# Nanobody design against a DUF1876 domain-containing protein

The target is a DUF1876 domain-containing protein from Actinomycetes.

Target sequence: MIHTKRWTVDVLLTEDDGHTRAEAALRPGPRSDSERELRGVGHARRHPADAEIPKIGDEVAASRALSELAHLLLDVAAGHIEAVTHQTAHLRMPQHHQGVRP

Starting nanobody, numbered sequentially along the chain rather than by an antibody scheme: QVQLVESGGGLVQPGGSLRLSCAASGSGFIVLRQGWYRQAPGKQRELVAHIDALGPIEYADSVKGRFTISRDNAKNTVYLQMNSLKPEDTAVYYCNELSRRRGGGGYPSRKLYNSWGQGTQVTVSS

Structure prediction before any mutation:
Amino acid sequence: MIHTKRWTVDVLLTEDDGHTRAEAALRPGPRSDSERELRGVGHARRHPADAEIPKIGDEVAASRALSELAHLLLDVAAGHIEAVTHQTAHLRMPQHHQGVRP
Amino acid sequence: QVQLVESGGGLVQPGGSLRLSCAASGSGFIVLRQGWYRQAPGKQRELVAHIDALGPIEYADSVKGRFTISRDNAKNTVYLQMNSLKPEDTAVYYCNELSRRRGGGGYPSRKLYNSWGQGTQVTVSS
């Protein structure tokens, strides 16, 4: 049996006075649950002298927002693994715990 | 760094309801988990409920069906709706938050912040 989950990421860009801010909002599932989301935020500042270089701020800000989101997603995975390990008294000497923190 | 302020505690009769609030202050933090814990006199602090950024909501068995945790991201506030209260629910209720600082150009801070509020008293008694 195949189980499918769908996640969506909405990227909202806001530009004000040469500064672009991007928010990448990850929400699990097709049913929106605004209580559960993970956001990455990125910024880019367009130099005033670069008025003729459109949209570079958009790509840079969006890239940074998505990068932050990706790192936070790994944090959630690592914290979840730690919680499971703690609760189940890790069965033996799992091979990958060591670089484990704490 | 993150400050948590609980409110909504008080004295209530058995079968009554209360709604606890926990307002978080501090800019530049990314919330990974929020929750409520409680500590009755002479007992250890115990989990009541928590809500993860992406994971499931979890409740202690003793409160399932009676308590509901929820979150308003716009207000940076987490709530605990407590219904059908029993004398056994008497305790100090603490808000907890696990978070990280935004790190700038796409890399959040590596430090994981574990913050606690000062607590709000809930007393269920005739």

All structures and outcomes described here come from computer models, and none has been measured in an experiment.

## 1. Glu58 to isoleucine

Isoleucine in place of Glu58, in the binder's CDR2, is expected to help. Neither side chain keeps a contact with the target, so local chemistry does not explain the gain. The pose shifts, and the backbone of framework Asn73 gains a hydrogen bond to target Glu35, although binder Asp72 also comes near that like charge. The mutant becomes the best design so far.

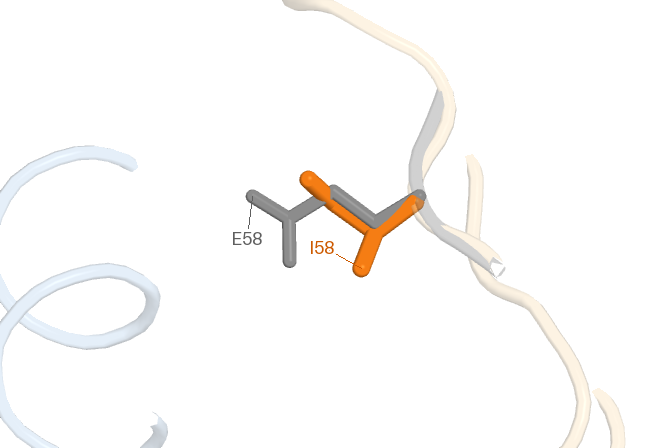
Isoleucine (orange) in place of Glu58 (gray), with the old binder laid onto the new pose; target residues are blue in close-ups, but none is near enough to appear here. Each close-up shows one of several predicted models, with close polar atoms joined by dashes; the text goes by what most predictions agree on, which may be fewer bonds.

## 2. Ile57 to methionine

With methionine in place of Ile57 in CDR2, the mutant scores about level with the best design so far. Both hydrophobic side chains only graze target Arg36, which suggests that little depends on the choice between them. Ile57 stays.

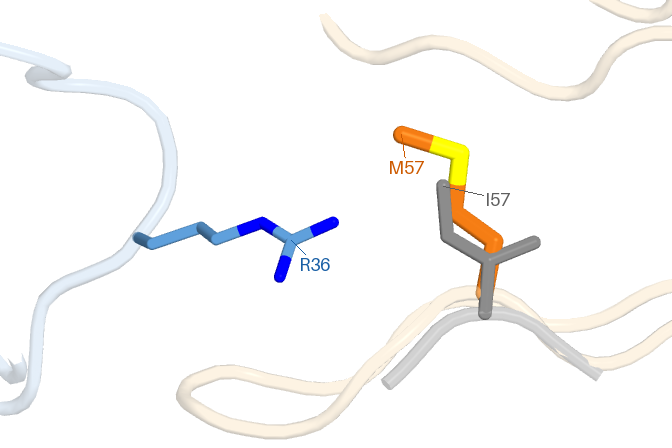
Methionine in place of Ile57 near target Arg36, with the old binder laid onto the new pose.

## 3. Ala53 to serine and Gly104 to asparagine

Serine in place of Ala53 in CDR2, together with asparagine in place of Gly104 in CDR3, is predicted to bind worse. Ser53 makes a backbone hydrogen bond with target Glu37, which the alanine only brushes. But Asn104 loses the glycine's backbone pairing with target His43, and binder Arg102 and Gly103 lose their hydrogen bonds to target Arg39 and Glu68. A disturbed CDR3 may be the cost, though the swaps are not separated. Neither is kept.

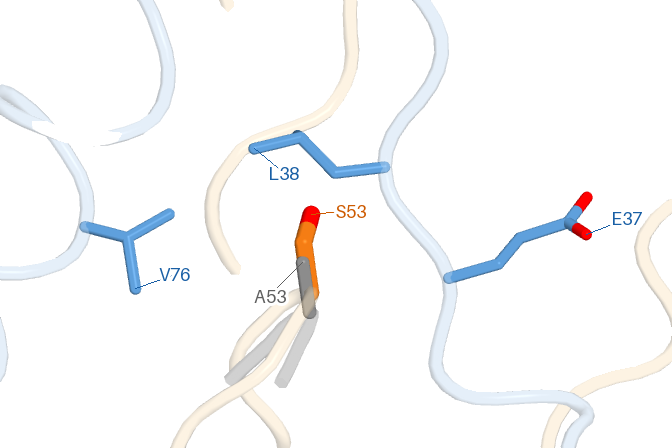
Serine in place of Ala53, with target Glu37, Leu38 and Val76.

## 4. Asp52 to glutamate and Arg101 to proline

Glutamate in place of Asp52 in CDR2 and proline in place of Arg101 in CDR3 give a mutant that is less likely to bind, by the model. Asp52 lies against target His80 and hydrogen-bonds to it, while Arg101 has no lasting contact. The mutant cannot be placed reliably, so its contacts are unknown. The longer acid might overshoot the histidine, or proline might constrain the loop. Both swaps are dropped.

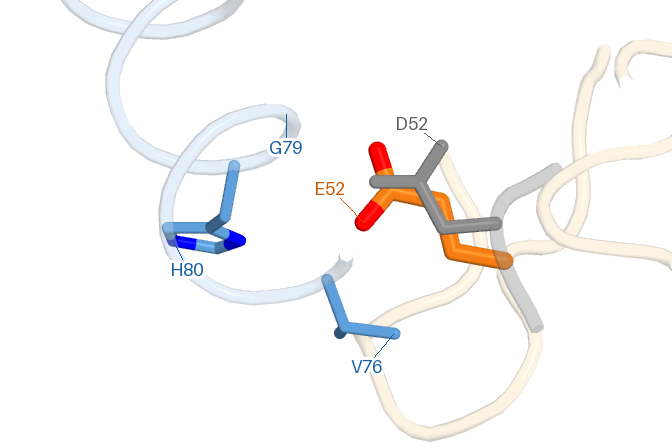
Glutamate in place of Asp52, with target Val76, Gly79 and His80.

## 5. Gly106 to leucine

Leucine in place of Gly106 in CDR3 is predicted to be severely damaging. The glycine's backbone hydrogen-bonds to Ser67 and Glu68 on the target helix, and with leucine the model finds no convincing binding pose. Such a close backbone approach probably leaves no room for a bulky side chain. Gly106 stays.

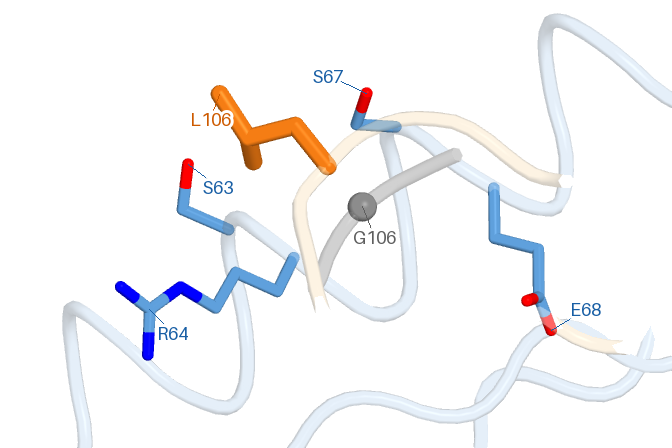
Leucine in place of Gly106 near target Ser63, Arg64, Ser67 and Glu68, with the mutant laid onto the earlier design's pose.

## 6. Ile30 to valine and Leu98 to arginine

Valine in place of Ile30 in CDR1, with arginine in place of Leu98 in CDR3, scores above the best design so far. The smaller valine keeps the hydrophobic contact with target Leu72. Leu98 has no stable partner, whereas the long, positive arginine forms a salt bridge with target Glu82. That charge pair is a plausible source of the gain, but the swaps are tested only together. Both are carried forward.

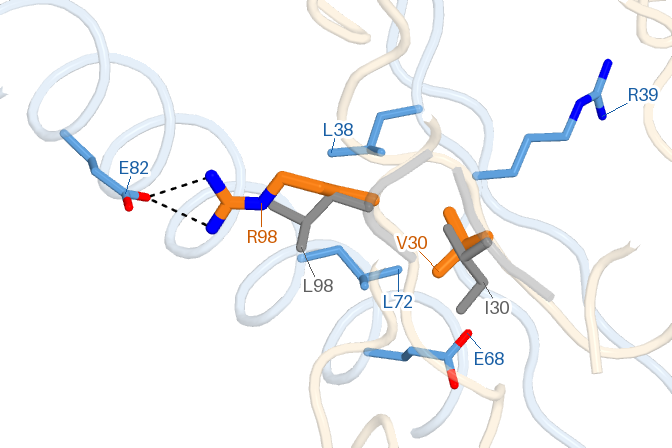
Valine in place of Ile30 and arginine in place of Leu98, with target Leu38, Arg39, Glu68, Leu72 and Glu82.

## 7. Arg33 to phenylalanine

Phenylalanine in place of Arg33 in CDR1 is predicted to be tolerated, with no clear gain. The arginine skims target Gly79, Glu82 and Ala83, while the ring rests on Gly79. Binder Leu32, His50 and Leu54 gain packing against target Val76, Ala83 and Trp7, respectively, but framework Arg71 loses its hydrogen bond to the backbone of target Glu35. These changes may offset one another. Arg33 is retained.

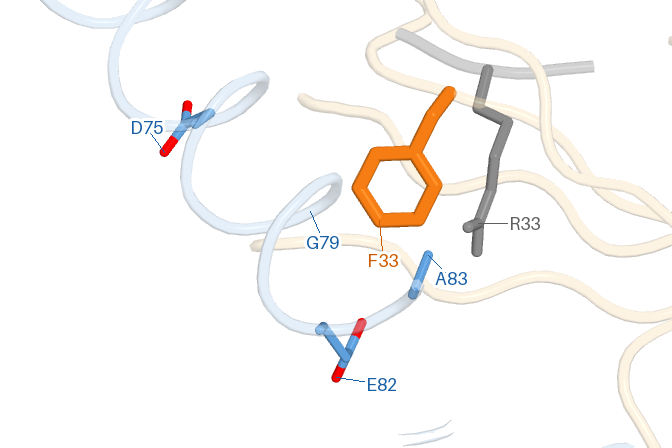
Phenylalanine in place of Arg33, with target Asp75, Gly79, Glu82 and Ala83.

## 8. Gln34 to arginine

Arginine in place of Gln34 in CDR1 is predicted to be advantageous. Neither residue holds a contact with the target, so the effect appears indirect. Elsewhere, binder Leu54 now packs against target Val76, and framework Arg71 against target Glu35, though how the swap brings this about is unclear. This mutant is the new best design so far.

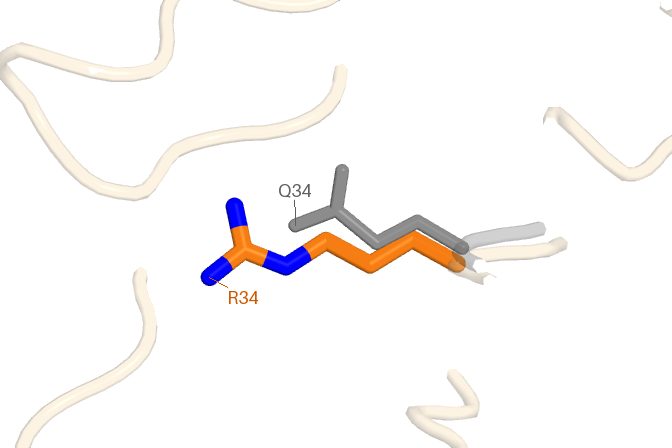
Arginine in place of Gln34, with no target residue near enough to be drawn.

## 9. Asp52 to glutamate and Arg98 to asparagine

The mutant with glutamate in place of Asp52 in CDR2 and asparagine in place of Arg98 in CDR3 scores below the best design so far. Here either acid makes only glancing contact with target Gly79 and His80. The short, neutral Asn98 gives up the salt bridge to target Glu82, the pose moves, and binder Arg33 loses its hydrogen bond to the backbone of target Gly79. This fits a useful role for Arg98, although Glu52 may share the blame. Neither swap is kept.

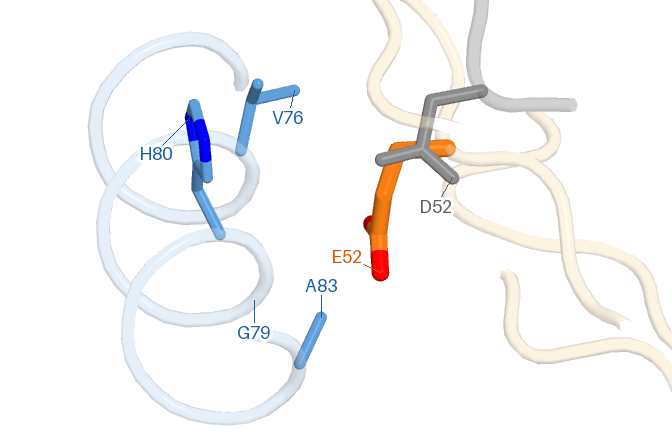
Glutamate in place of Asp52, with target Val76, Gly79, His80 and Ala83.

## 10. Leu54 to serine

Serine in place of Leu54 in CDR2 is expected to hurt badly. The leucine nestles among target Pro28, Glu37, Leu38 and Val76, where a loop, a strand and a helix meet. Serine still has a backbone hydrogen bond to target Arg36 but loses all that packing. A small polar side chain appears unable to fill this largely hydrophobic pocket. Leu54 stays.

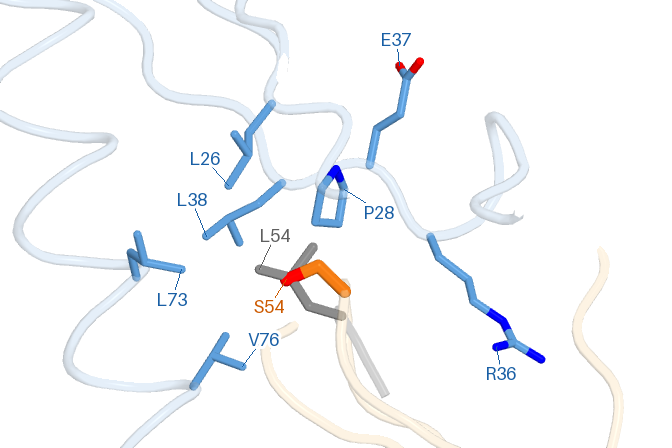
Serine in place of Leu54, with target Leu26, Pro28, Arg36, Glu37, Leu38, Leu73 and Val76.

## 11. Gly103 to asparagine and Gly105 to tryptophan

Asparagine in place of Gly103 and tryptophan in place of Gly105, both in CDR3, are together predicted to weaken binding. Trp105 lies against target Arg64, which the glycine hardly reaches. Asn103, however, loses the backbone hydrogen bond to target Glu68. The new packing may not repay the loss of that bond and of glycine's conformational freedom, but neither swap is tested alone. Both glycines remain.

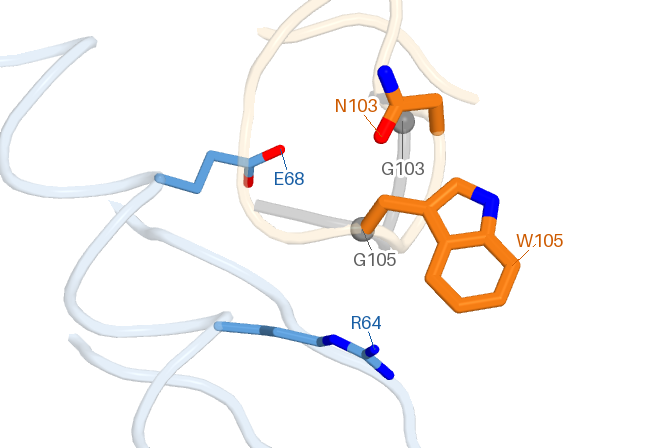
Asparagine in place of Gly103 and tryptophan in place of Gly105, with target Arg64 and Glu68.

## 12. Gly55 to phenylalanine and Pro108 to tyrosine

With phenylalanine in place of Gly55 in CDR2 and tyrosine in place of Pro108 in CDR3, the mutant is far less likely to bind, by the model. Phe55 packs against target Val76 and His80, where the glycine only brushes target Arg36. Pro108 sits on target Glu68, His71 and Leu72, but tyrosine leaves that patch and merely grazes target Gln98.

Binder Gly104 and Gly106 also lose hydrogen bonds to target His43 and Ser67, and binder Arg102 stops packing on target Glu68. CDR3 seems to be dislodged, though either ring could contribute. Both swaps are discarded.

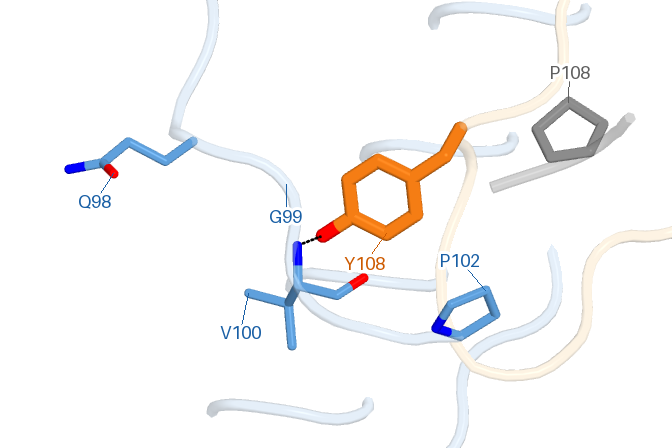
Tyrosine in place of Pro108 near target Gln98, Gly99, Val100 and Pro102, with the old binder laid onto the new pose.

## 13. Leu54 to isoleucine and Gly104 to asparagine

Isoleucine in place of Leu54 in CDR2, combined with asparagine in place of Gly104 in CDR3, is expected to hurt. Ile54 keeps most of the leucine's contacts but no longer packs on target Leu38, perhaps because it branches closer to the backbone. Asn104 again lacks the pairing with target His43. The pose shifts, and binder Arg33 loses its bond to target Gly79. Either swap could be responsible, and neither is kept.

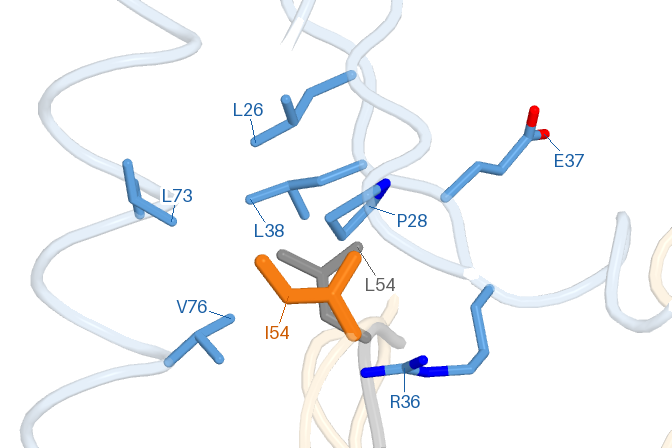
Isoleucine in place of Leu54, with target Leu26, Pro28, Arg36, Glu37, Leu38, Leu73 and Val76.

## 14. Val30 to isoleucine and Pro108 to serine

Isoleucine in place of Val30 in CDR1 and serine in place of Pro108 in CDR3 yield a mutant predicted to bind much worse. The restored isoleucine still packs on target Leu72, but serine loses all the proline's contacts with the helix.

In the shifted pose, binder Tyr107 gains a hydrogen bond to target Asp75, Arg110 a salt bridge to target Glu68, and Asp52 packing on target Val76. Binder Leu54, Arg71 and Arg102 each lose packing. Since earlier designs accommodate Ile30, losing the compact, rigid proline is the likelier cause, though this is not isolated. Neither swap is kept.

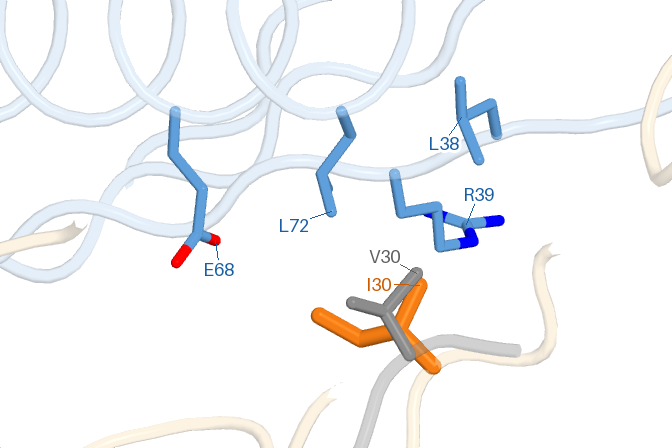
Isoleucine in place of Val30, with target Leu38, Arg39, Glu68 and Leu72.

## 15. Leu32 to glycine

Glycine in place of Leu32 in CDR1 scores below the best design so far. The leucine rests against target Asp75, and glycine has no side chain to take over. The pose changes: binder Val30 gains packing on target Glu68, but binder Arg33 and Arg71 lose their holds on target Gly79 and Glu35. The leucine's bulk probably helps seat CDR1 on the helix, and it stays.

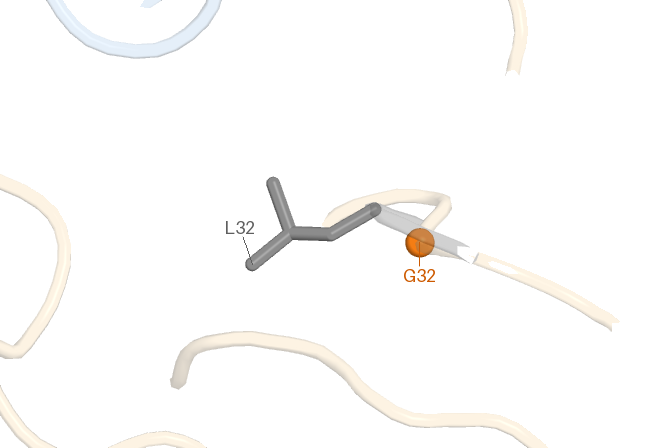
Glycine in place of Leu32, with the old binder laid onto the new pose and no target residue near enough to be drawn.

## 16. Asp52 to threonine

Threonine in place of Asp52 in CDR2 is predicted to be damaging. The aspartate lightly touches target Gly79 and His80, and the threonine only target Val76, so these contacts explain little. Binder Leu32 gains packing on target Val76 and Gly104 a hydrogen bond to target Glu68, but binder Leu54, Arg71 and Arg102 lose packing on target Val76, Glu35 and Glu68, respectively. Aspartate may help position its neighbors, and it is retained.

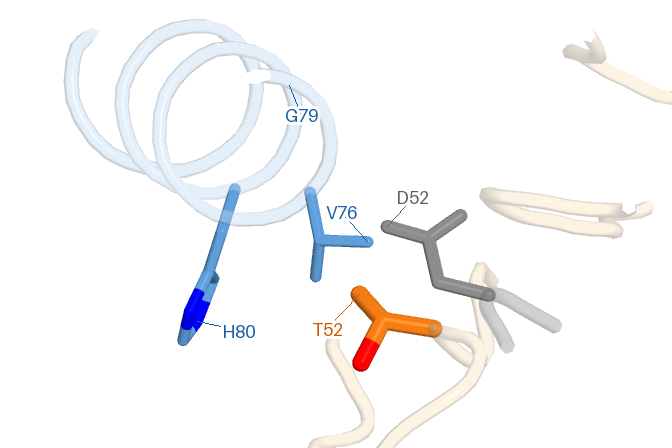
Threonine in place of Asp52, with target Val76, Gly79 and His80.

## The final design

The best design overall is mutant 8, which carries Val30, Arg34, Ile58 and Arg98. It is predicted to bind far better than the starting nanobody, and its modelled interface is moderately confident.

Final sequence: QVQLVESGGGLVQPGGSLRLSCAASGSGFVVLRRGWYRQAPGKQRELVAHIDALGPIIYADSVKGRFTISRDNAKNTVYLQMNSLKPEDTAVYYCNERSRRRGGGGYPSRKLYNSWGQGTQVTVSS

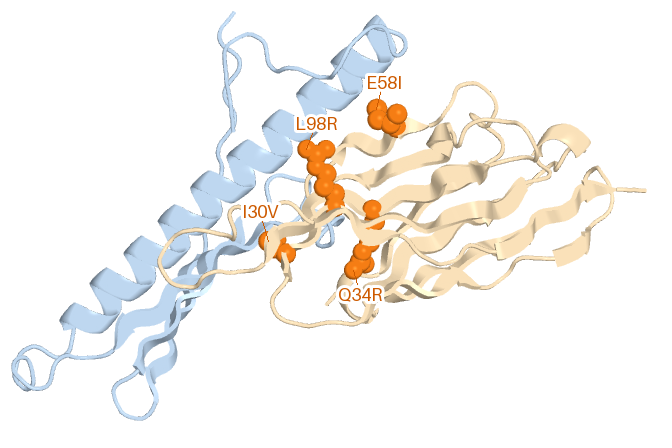
The whole final complex, with the target pale blue, the binder pale orange and the side chains that differ from the start as orange spheres.

## What this target wants from a binder

The predictions favor hydrophobic side chains that fit closely: leucine at binder position 54 in the pocket around target Pro28, Leu38 and Val76, and proline at 108 against target Glu68, His71 and Leu72. Valine or isoleucine at 30 covers target Leu72, Leu32 rests on target Asp75, and Tyr107 lies on target His71.

They also favor positive charge along the acidic helix, where binder Arg98, Arg100 and Arg102 pair with target Glu82, Asp75 and Glu68, respectively, although only position 98 is varied. Glycines at binder positions 103, 104 and 106 let the CDR3 backbone bond to target Glu68, His43 and Ser67. Framework Arg71 and Asn73 hold target Glu35. Binder Ile58 and Arg34 are favored without direct contacts, as is Asp52 with only light ones.

The clearest things to avoid, by the model, are bulk at binder position 106, a small polar residue at 54, glycine at 32 and threonine at 52. Replacing Pro108 or the other CDR3 glycines also looks unfavorable, though that evidence comes only from paired swaps.